# Fitting a nanobody to a DUF2218 protein

This site on a DUF2218 domain-containing protein from Actinomycetes poses a problem of mixed chemistry. Leucine and valine side chains share a mostly helical surface with histidines and charged residues, so a binder has to cover hydrocarbon without stranding polar groups away from water.

Target sequence: MTVAERWTARAAVATSVGERYAKQLASHLGHKAEVREEAEGRRVVLGDGSCLLVPGGAGLELRAEASSPESLAGVQHVVGSHLERFGRRDALVVVWTGPDA

Starting nanobody: EVQLVESGGGLVQPGGSLRLSCAASRFPFWLYAMYWVRQAPGKGLEWVSEINQLFGYIKYPDSVKGRFTISRDNAKNTLYLQMNSLRPEDTAVYYCAAIDMANEDFGPDSIDYRGQGTLVTVSS

Modelled complex:
Amino acid sequence: MTVAERWTARAAVATSVGERYAKQLASHLGHKAEVREEAEGRRVVLGDGSCLLVPGGAGLELRAEASSPESLAGVQHVVGSHLERFGRRDALVVVWTGPDA
Amino acid sequence: EVQLVESGGGLVQPGGSLRLSCAASRFPFWLYAMYWVRQAPGKGLEWVSEINQLFGYIKYPDSVKGRFTISRDNAKNTLYLQMNSLRPEDTAVYYCAAIDMANEDFGPDSIDYRGQGTLVTVSS
């Protein structure tokens, strides 16, 4: 419409190897999607949204955003499902908080 | 009960055009890559077109490239296939199909949902 809507969701994934998962996720999705390097981590651009991958001390933070709840759900689904698949041996579970407008 | 309902098939002469529609319901449409696939009599299932809105790409095999155009209308949960310059070898039942975008690496062989199809006959 006239004002761009911004919908966001976050997940904090507990893992001792967050940087490794962030690199793996960015590399894998980067075959089909643009990946931007930012100060806090790597941003995967997905349609009208994106997900910033932020490794930190206690794990990996995911910061998803999009211009609609439907697009946000797509970003969450693709990023979350791939991370859970990569972390199956570590029993990683991605739990999102949001969406927030 | 996911529903994919194709329509728009029929009899058309070589060189003609048809527009197929696929109405999707009870289905989180935006979580799925959408496909048109076809099955000619006595043949296996052939991929015809793909649209993946999250990754922003559309693909066609060489056999239909330049003649067929896939599109979607998110407000109506509807997938379309515009078929131009039709040939007798395009005769087939055309199916709308959906694959979870998290599983798109497996392509059409990983179809989660498929409609009942609509018949396109291209004949003189």

All structures here are computed, and outcomes reflect predicted interface scores, not measured affinities. Each mutant is made from and compared with the reference, the best design so far. Numbering runs sequentially along each chain, and residues belong to the binder unless marked as the target's.

## The three binding loops

Q: What does F29L/N103H do? Neither Phe29 in CDR1 nor Asn103 in CDR3 keeps a lasting contact with the target.

A: The mutant is inferior by the score. It cannot be placed reliably on the target, and the original contacts do not explain why.

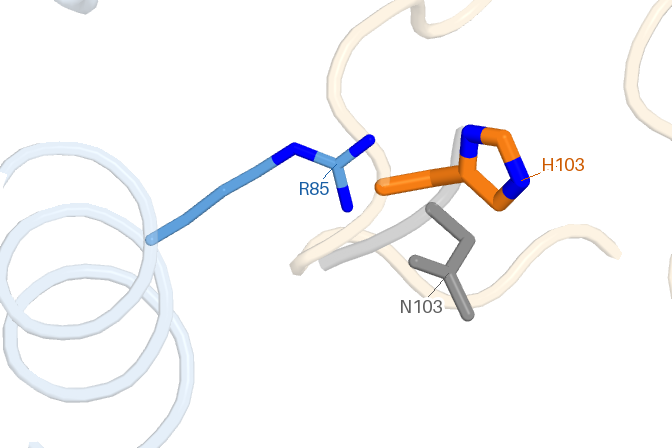
N103H is shown with target Arg85, with the old side chain gray, the new one orange and the target blue. Throughout, dashed lines are the polar contacts of just the one model drawn; a bond that most other predictions lack is treated as absent in the text.

Q: Trp30 rests against target Glu70, while Phe55 in CDR2 nestles among target Leu29, Lys32, Ala33, Leu46 and Val78. How does W30K/F55V fare?

A: By the score, it is inferior. Its pose is uncertain, and valine may be too short to span the patch that the phenyl ring covers.

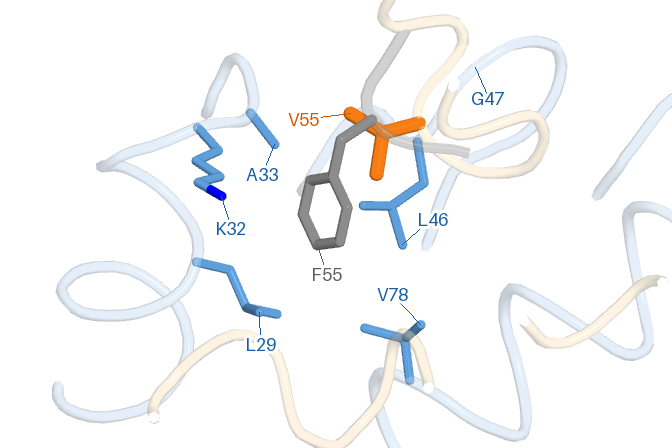
F55V is shown with target Leu29, Lys32, Ala33, Leu46 and Val78.

Q: Leu54 meets target Leu46, Gly74 and Val78 and forms a backbone-to-backbone hydrogen bond with target Gly47. Tyr57 grazes target Lys32. What follows from L54H/Y57V?

A: This CDR2 pair scores as inferior, with no dependable pose. Polar histidine plausibly suits these hydrocarbon neighbours less well than leucine.

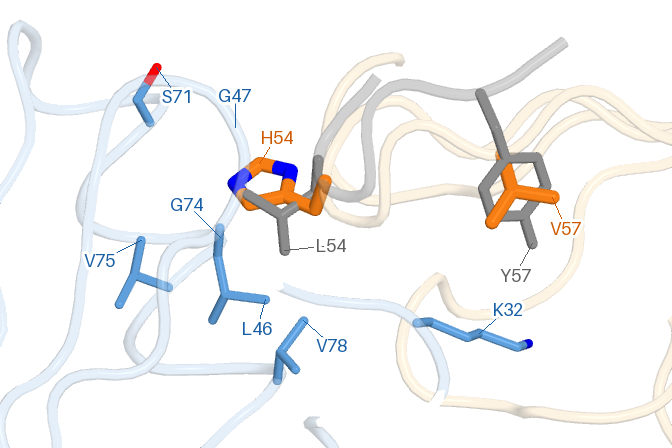
L54H/Y57V appears with target Lys32, Leu46, Gly47 and Val78.

Q: What about W30R/A102E, which puts charges where Trp30 touches target Glu70 and Ala102 touches target His77?

A: The result is inferior by the score, and its contacts are unresolved. Offering arginine to a glutamate is apparently not enough in this combination.

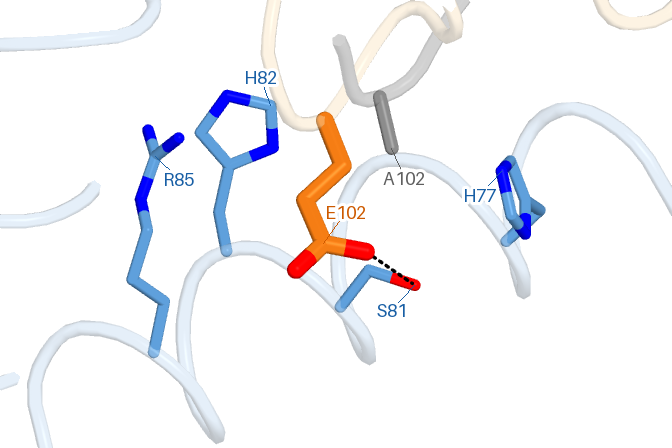
A102E is drawn with target His77, Ser81, His82 and Arg85.

Q: How does W30F/A102H compare, placing rings at those same contacts with target Glu70 and His77?

A: It is inferior to the reference by the score. No clear pose emerges, perhaps because histidine needs more room than alanine leaves.

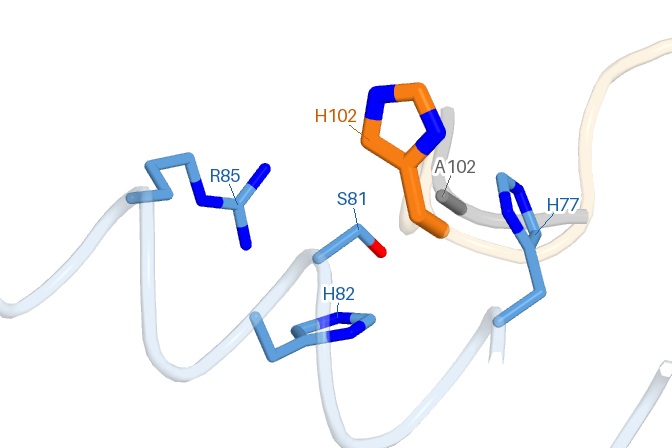
A102H is drawn with target His77, Ser81, His82 and Arg85.

Q: Gly56 in CDR2 has no consistent partner, and Glu104 in CDR3 only brushes target Lys32. What does G56N/E104D do?

A: It is superior by the score and becomes the reference. Asn56 lightly touches target Gly47. Asp104 lies against target His28 and His82, hydrogen-bonds to both, and forms a salt bridge with target Arg85. Aspartate carries glutamate's charge on a shorter arm, which probably positions it better in this polar cluster, though the two replacements are not tested separately.

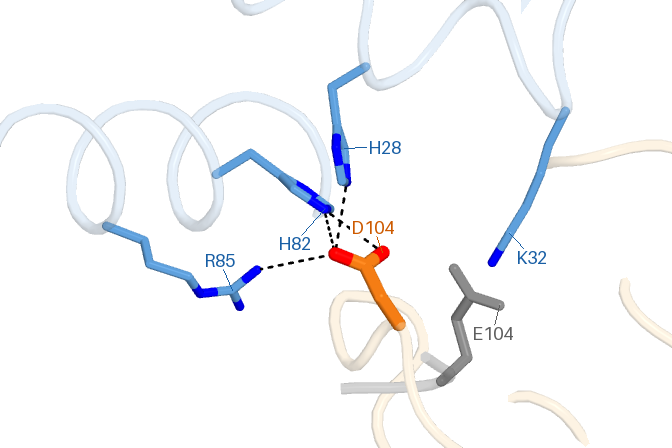
E104D is shown with target His28, Lys32, His82 and Arg85.

## Contacts along the target helices

Q: Trp30 now contacts target Glu70 and Ser71, and the backbone of Ala102 hydrogen-bonds to target Arg85. Where does W30Y/A102H stand?

A: It is far inferior by the score and lacks a reliable pose. A larger residue at 102 might displace that backbone, although Tyr30 could also contribute.

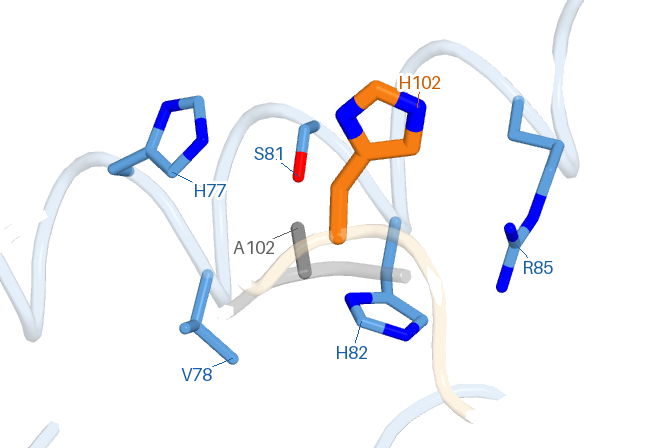
A102H appears with target His77, Val78, His82 and Arg85.

Q: What happens with F55L/D104K, which alters the ring beside target Leu29 and Leu46 and the acid paired with target Arg85?

A: The score rates it far inferior. Its placement is uncertain, but lysine would be expected to repel the arginine, and leucine offers less surface than phenylalanine.

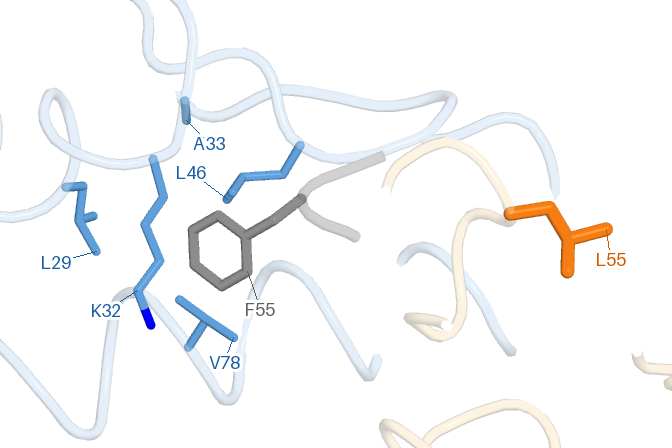
F55L, overlaid on the reference pose, is shown with target Leu29, Lys32 and Leu46.

Q: Trp30 covers target Glu70 and Ser71, and Leu31 leans on target Ala73 and His77. What is the effect of W30N/L31S?

A: This mutant is far inferior by the score, with no settled arrangement. Two small polar side chains probably give up much of CDR1's packing against the helix.

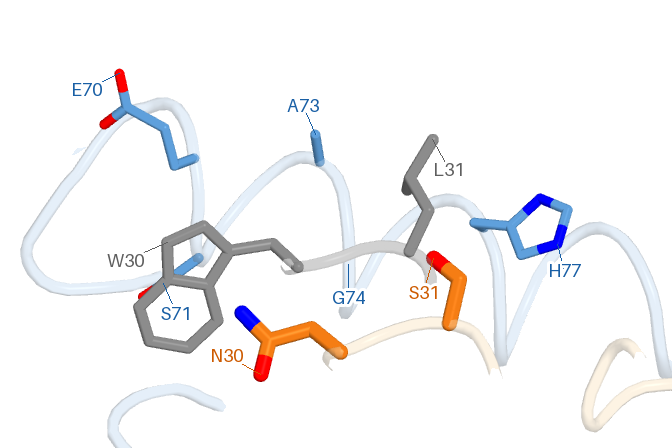
W30N/L31S is drawn with target Glu70, Ser71, Ala73 and His77.

## Between helix and strand, and the flanking contacts

Q: Leu54 sits between target Leu46 on a strand and target Gly74, Val75 and Val78 on a helix. Trp30 adjoins target Glu70 and Ser71. How does W30H/L54Y do?

A: By the score it is far inferior. No trustworthy pose is found, and tyrosine may be too bulky for leucine's space.

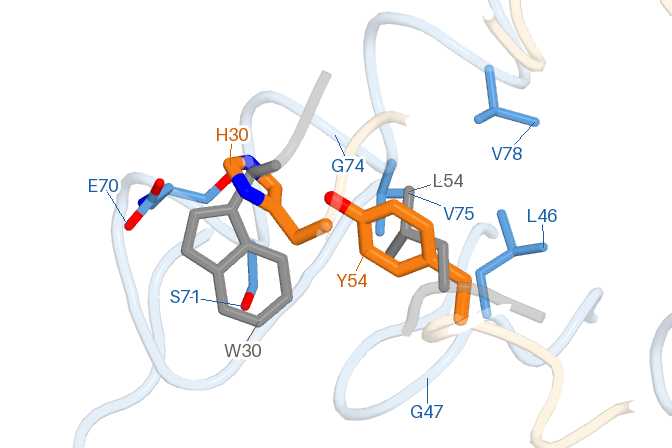
W30H/L54Y appears with target Leu46, Glu70, Gly74 and Val78.

Q: What does L54V/D104T do, shortening the leucine beside target Leu46 and removing the charge paired with target Arg85?

A: It proves inferior by the score. Val54 keeps the backbone bond and most of the packing but misses target Val75. Thr104 merely skims target Lys32, losing aspartate's polar network. Elsewhere, Tyr57 gains a hydrogen bond to target Lys32 and Phe106 settles against target His82 and Arg85, seemingly without repaying those losses.

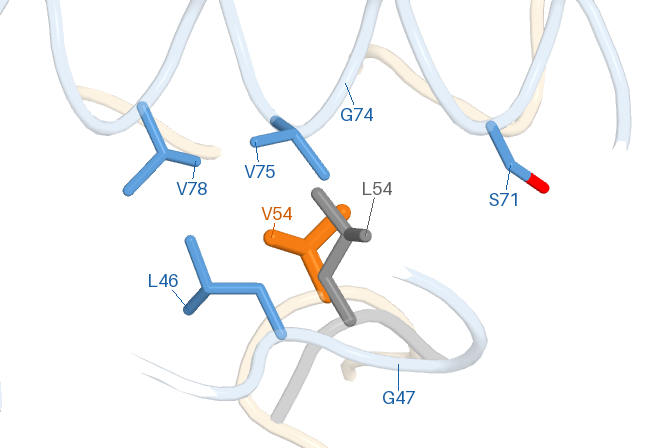
L54V is shown with target Leu46, Gly47, Val75 and Val78.

Q: What if W30Y/L54Y puts tyrosine both at the contact with target Glu70 and Ser71 and at the one with target Leu46 and Val78?

A: The pair is far inferior by the score, and its contacts cannot be assigned. Crowding at 54 is again plausible, though not isolated.

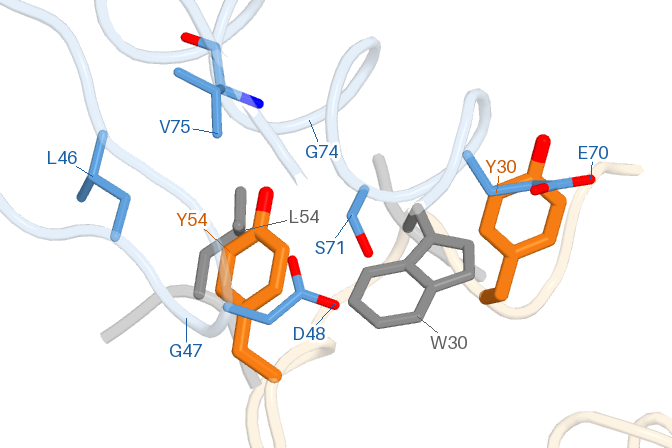
W30Y/L54Y, superimposed on the reference pose, appears with target Leu46, Glu70 and Val75.

Q: Leu31 touches target Ala73 and His77, and Phe55 spans the patch around target Leu46. How does enlarging both through L31F/F55W turn out?

A: The mutant is inferior by the score. Phe31 adds target Gly74 to its partners, but Trp55 retains only target Lys32 and Leu46, losing target Leu29, Ala33 and Val78. The larger indole may not seat as well as the phenyl ring.

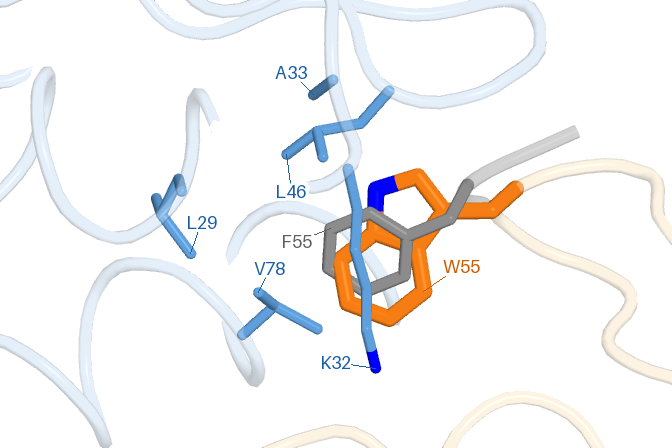
F55W is drawn with target Leu29, Lys32, Ala33, Leu46 and Val78.

Q: Leu54 reaches from target Leu46 to Val75, and Ala102 bonds through its backbone to target Arg85. What comes of L54V/A102Y?

A: It scores as far inferior and has no credible pose. Since Val54 allows a defined interface in L54V/D104T, suspicion falls mainly on the bulk of Tyr102.

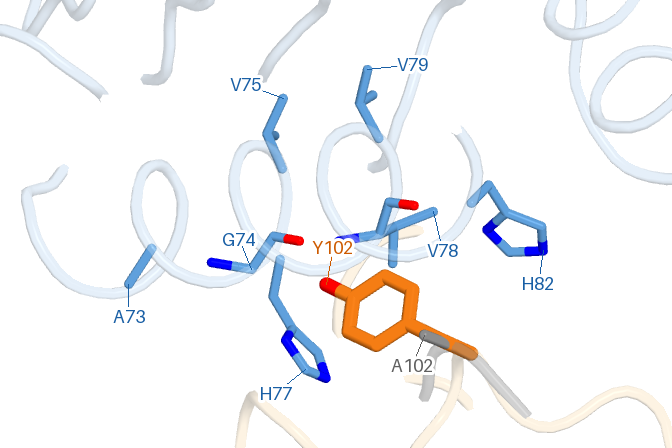
A102Y, overlaid on the reference pose, is shown with target His77, Val78 and His82.

Q: How does L31H/F55Q fare, exchanging the leucine on target Ala73 and His77 and the ring on the target's Leu46 patch?

A: Judged by the score, it is far inferior. The geometry is unresolved, but covering hydrocarbon with polar groups would likely cost them their hydration for little return.

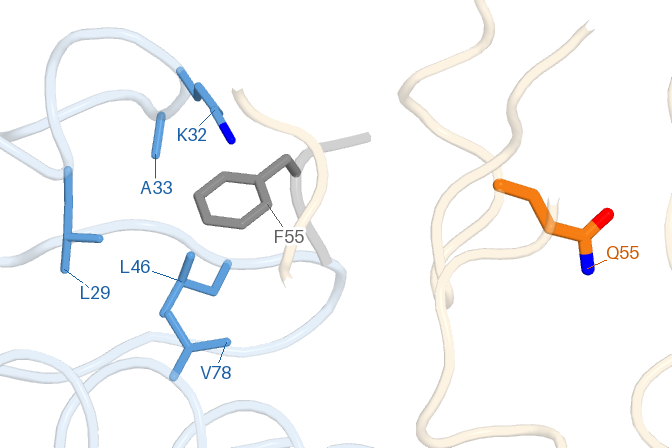
F55Q, placed on the reference pose, appears with target Leu29, Ala33, Leu46 and Val78.

Q: Leu54 and Phe55 both contact target Leu46 and Val78, and the ring also meets target Leu29, Lys32 and Ala33. What does L54I/F55Y bring?

A: This mutant is superior by the score, and both replacements join the reference. Ile54 preserves leucine's packing and backbone bond. Tyr55 keeps target Lys32, Ala33 and Leu46 but leaves target Leu29 and Val78, while Asn56 gains a hydrogen bond to the backbone of target Gly47. The loop may sit better as a whole, though neither replacement can be credited alone.

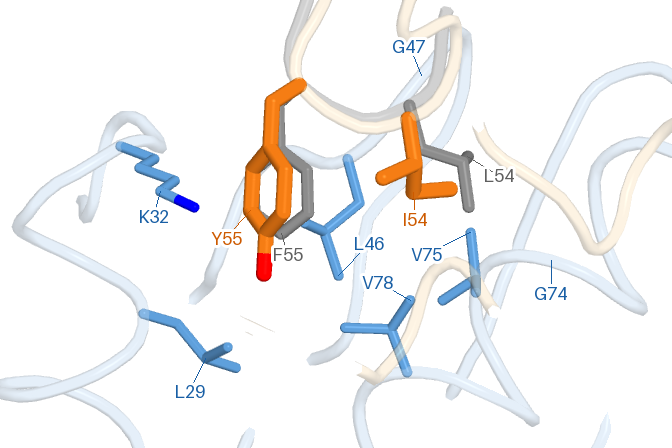
L54I/F55Y is shown with target Lys32, Leu46, Gly47, Val75 and Val78.

## The hydrophobic patch and its polar surroundings

Q: Ile54 lies between target Leu46 and the helix, and Asp104 engages target His28, His82 and Arg85. What about I54H/D104S?

A: It is far inferior by the score, with an undetermined pose. Histidine probably fits the nonpolar space poorly, and serine cannot supply a salt bridge.

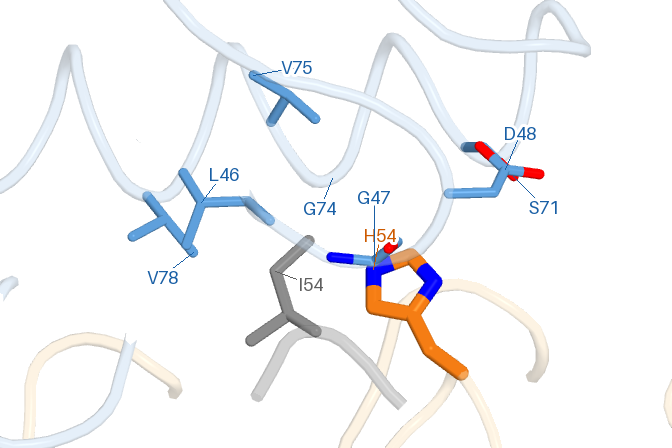
I54H, overlaid on the reference pose, is drawn with target Leu46, Gly74, Val75 and Val78.

Q: Trp30 rests on target Glu70, and Tyr55 on target Lys32, Ala33 and Leu46. How does W30K/Y55L compare?

A: The score marks it as far inferior. It cannot be positioned with confidence, possibly because flexible chains are poor substitutes for two flat rings.

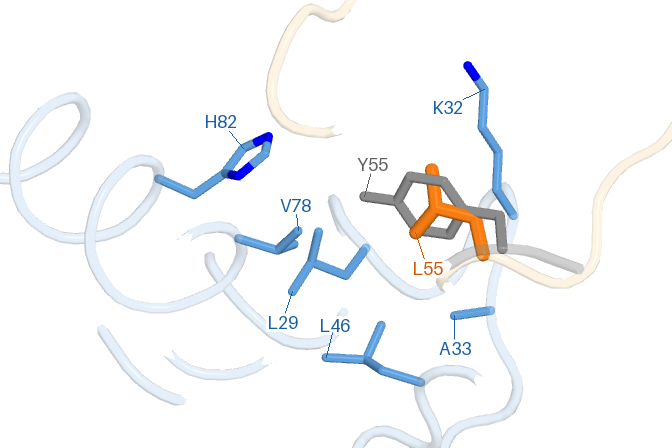
Y55L appears with target Leu29, Lys32, Ala33 and Leu46.

Q: Trp30 contacts target Glu70, and Met101 in CDR3 just reaches target Val78. What does W30H/M101L do?

A: It is superior by the score and becomes the reference. His30 still lies against target Glu70 and Leu101 still only grazes target Val78, so the contacts do not explain the gain. The result does suggest that Tyr54 is the main liability in W30H/L54Y.

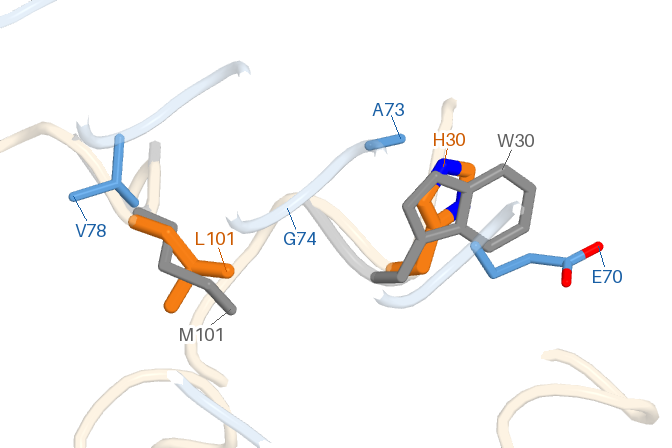
W30H/M101L is shown with target Glu70, Ala73, Gly74 and Val78.

## The whole interface

The best design overall carries W30H/L54I/F55Y/G56N/M101L/E104D. It is far superior to the start by the score, and its interface is predicted with confidence.

Final sequence: EVQLVESGGGLVQPGGSLRLSCAASRFPFHLYAMYWVRQAPGKGLEWVSEINQIYNYIKYPDSVKGRFTISRDNAKNTLYLQMNSLRPEDTAVYYCAAIDLANDDFGPDSIDYRGQGTLVTVSS

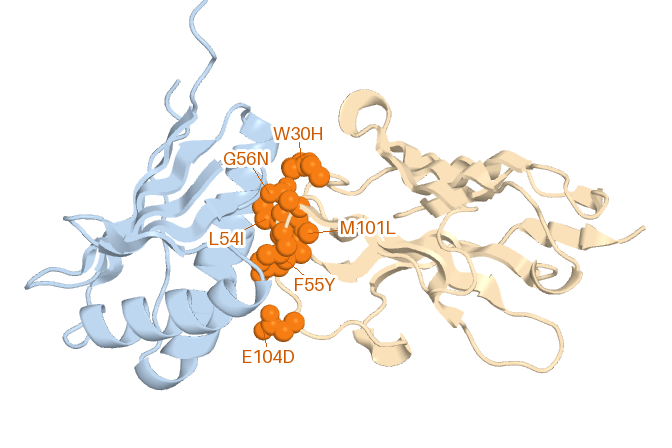
The final complex shows the target in pale blue and the binder in pale orange, with side chains that differ from the start as orange spheres.

Because replacements come in pairs, preferences at single positions are inferences. In CDR2, the predictions favor isoleucine or leucine at 54, between target Leu46 and the helix bearing target Val78, with a backbone bond to target Gly47. They favor tyrosine or phenylalanine at 55, against target Lys32, Ala33 and Leu46, and accommodate a hydrogen-bonding asparagine at 56.

In CDR3, they favor aspartate at 104, facing target His28, His82 and Arg85, and a small alanine at 102. Asp100, never varied, hydrogen-bonds to target His77. In CDR1, the better designs have histidine or tryptophan at 30 against target Glu70, and leucine at 31 against target Ala73 and His77.

The predictions argue against rings at 54, nonaromatic or oversized side chains at 55, polar residues at 31, added bulk at 102, and removing or reversing the negative charge at 104.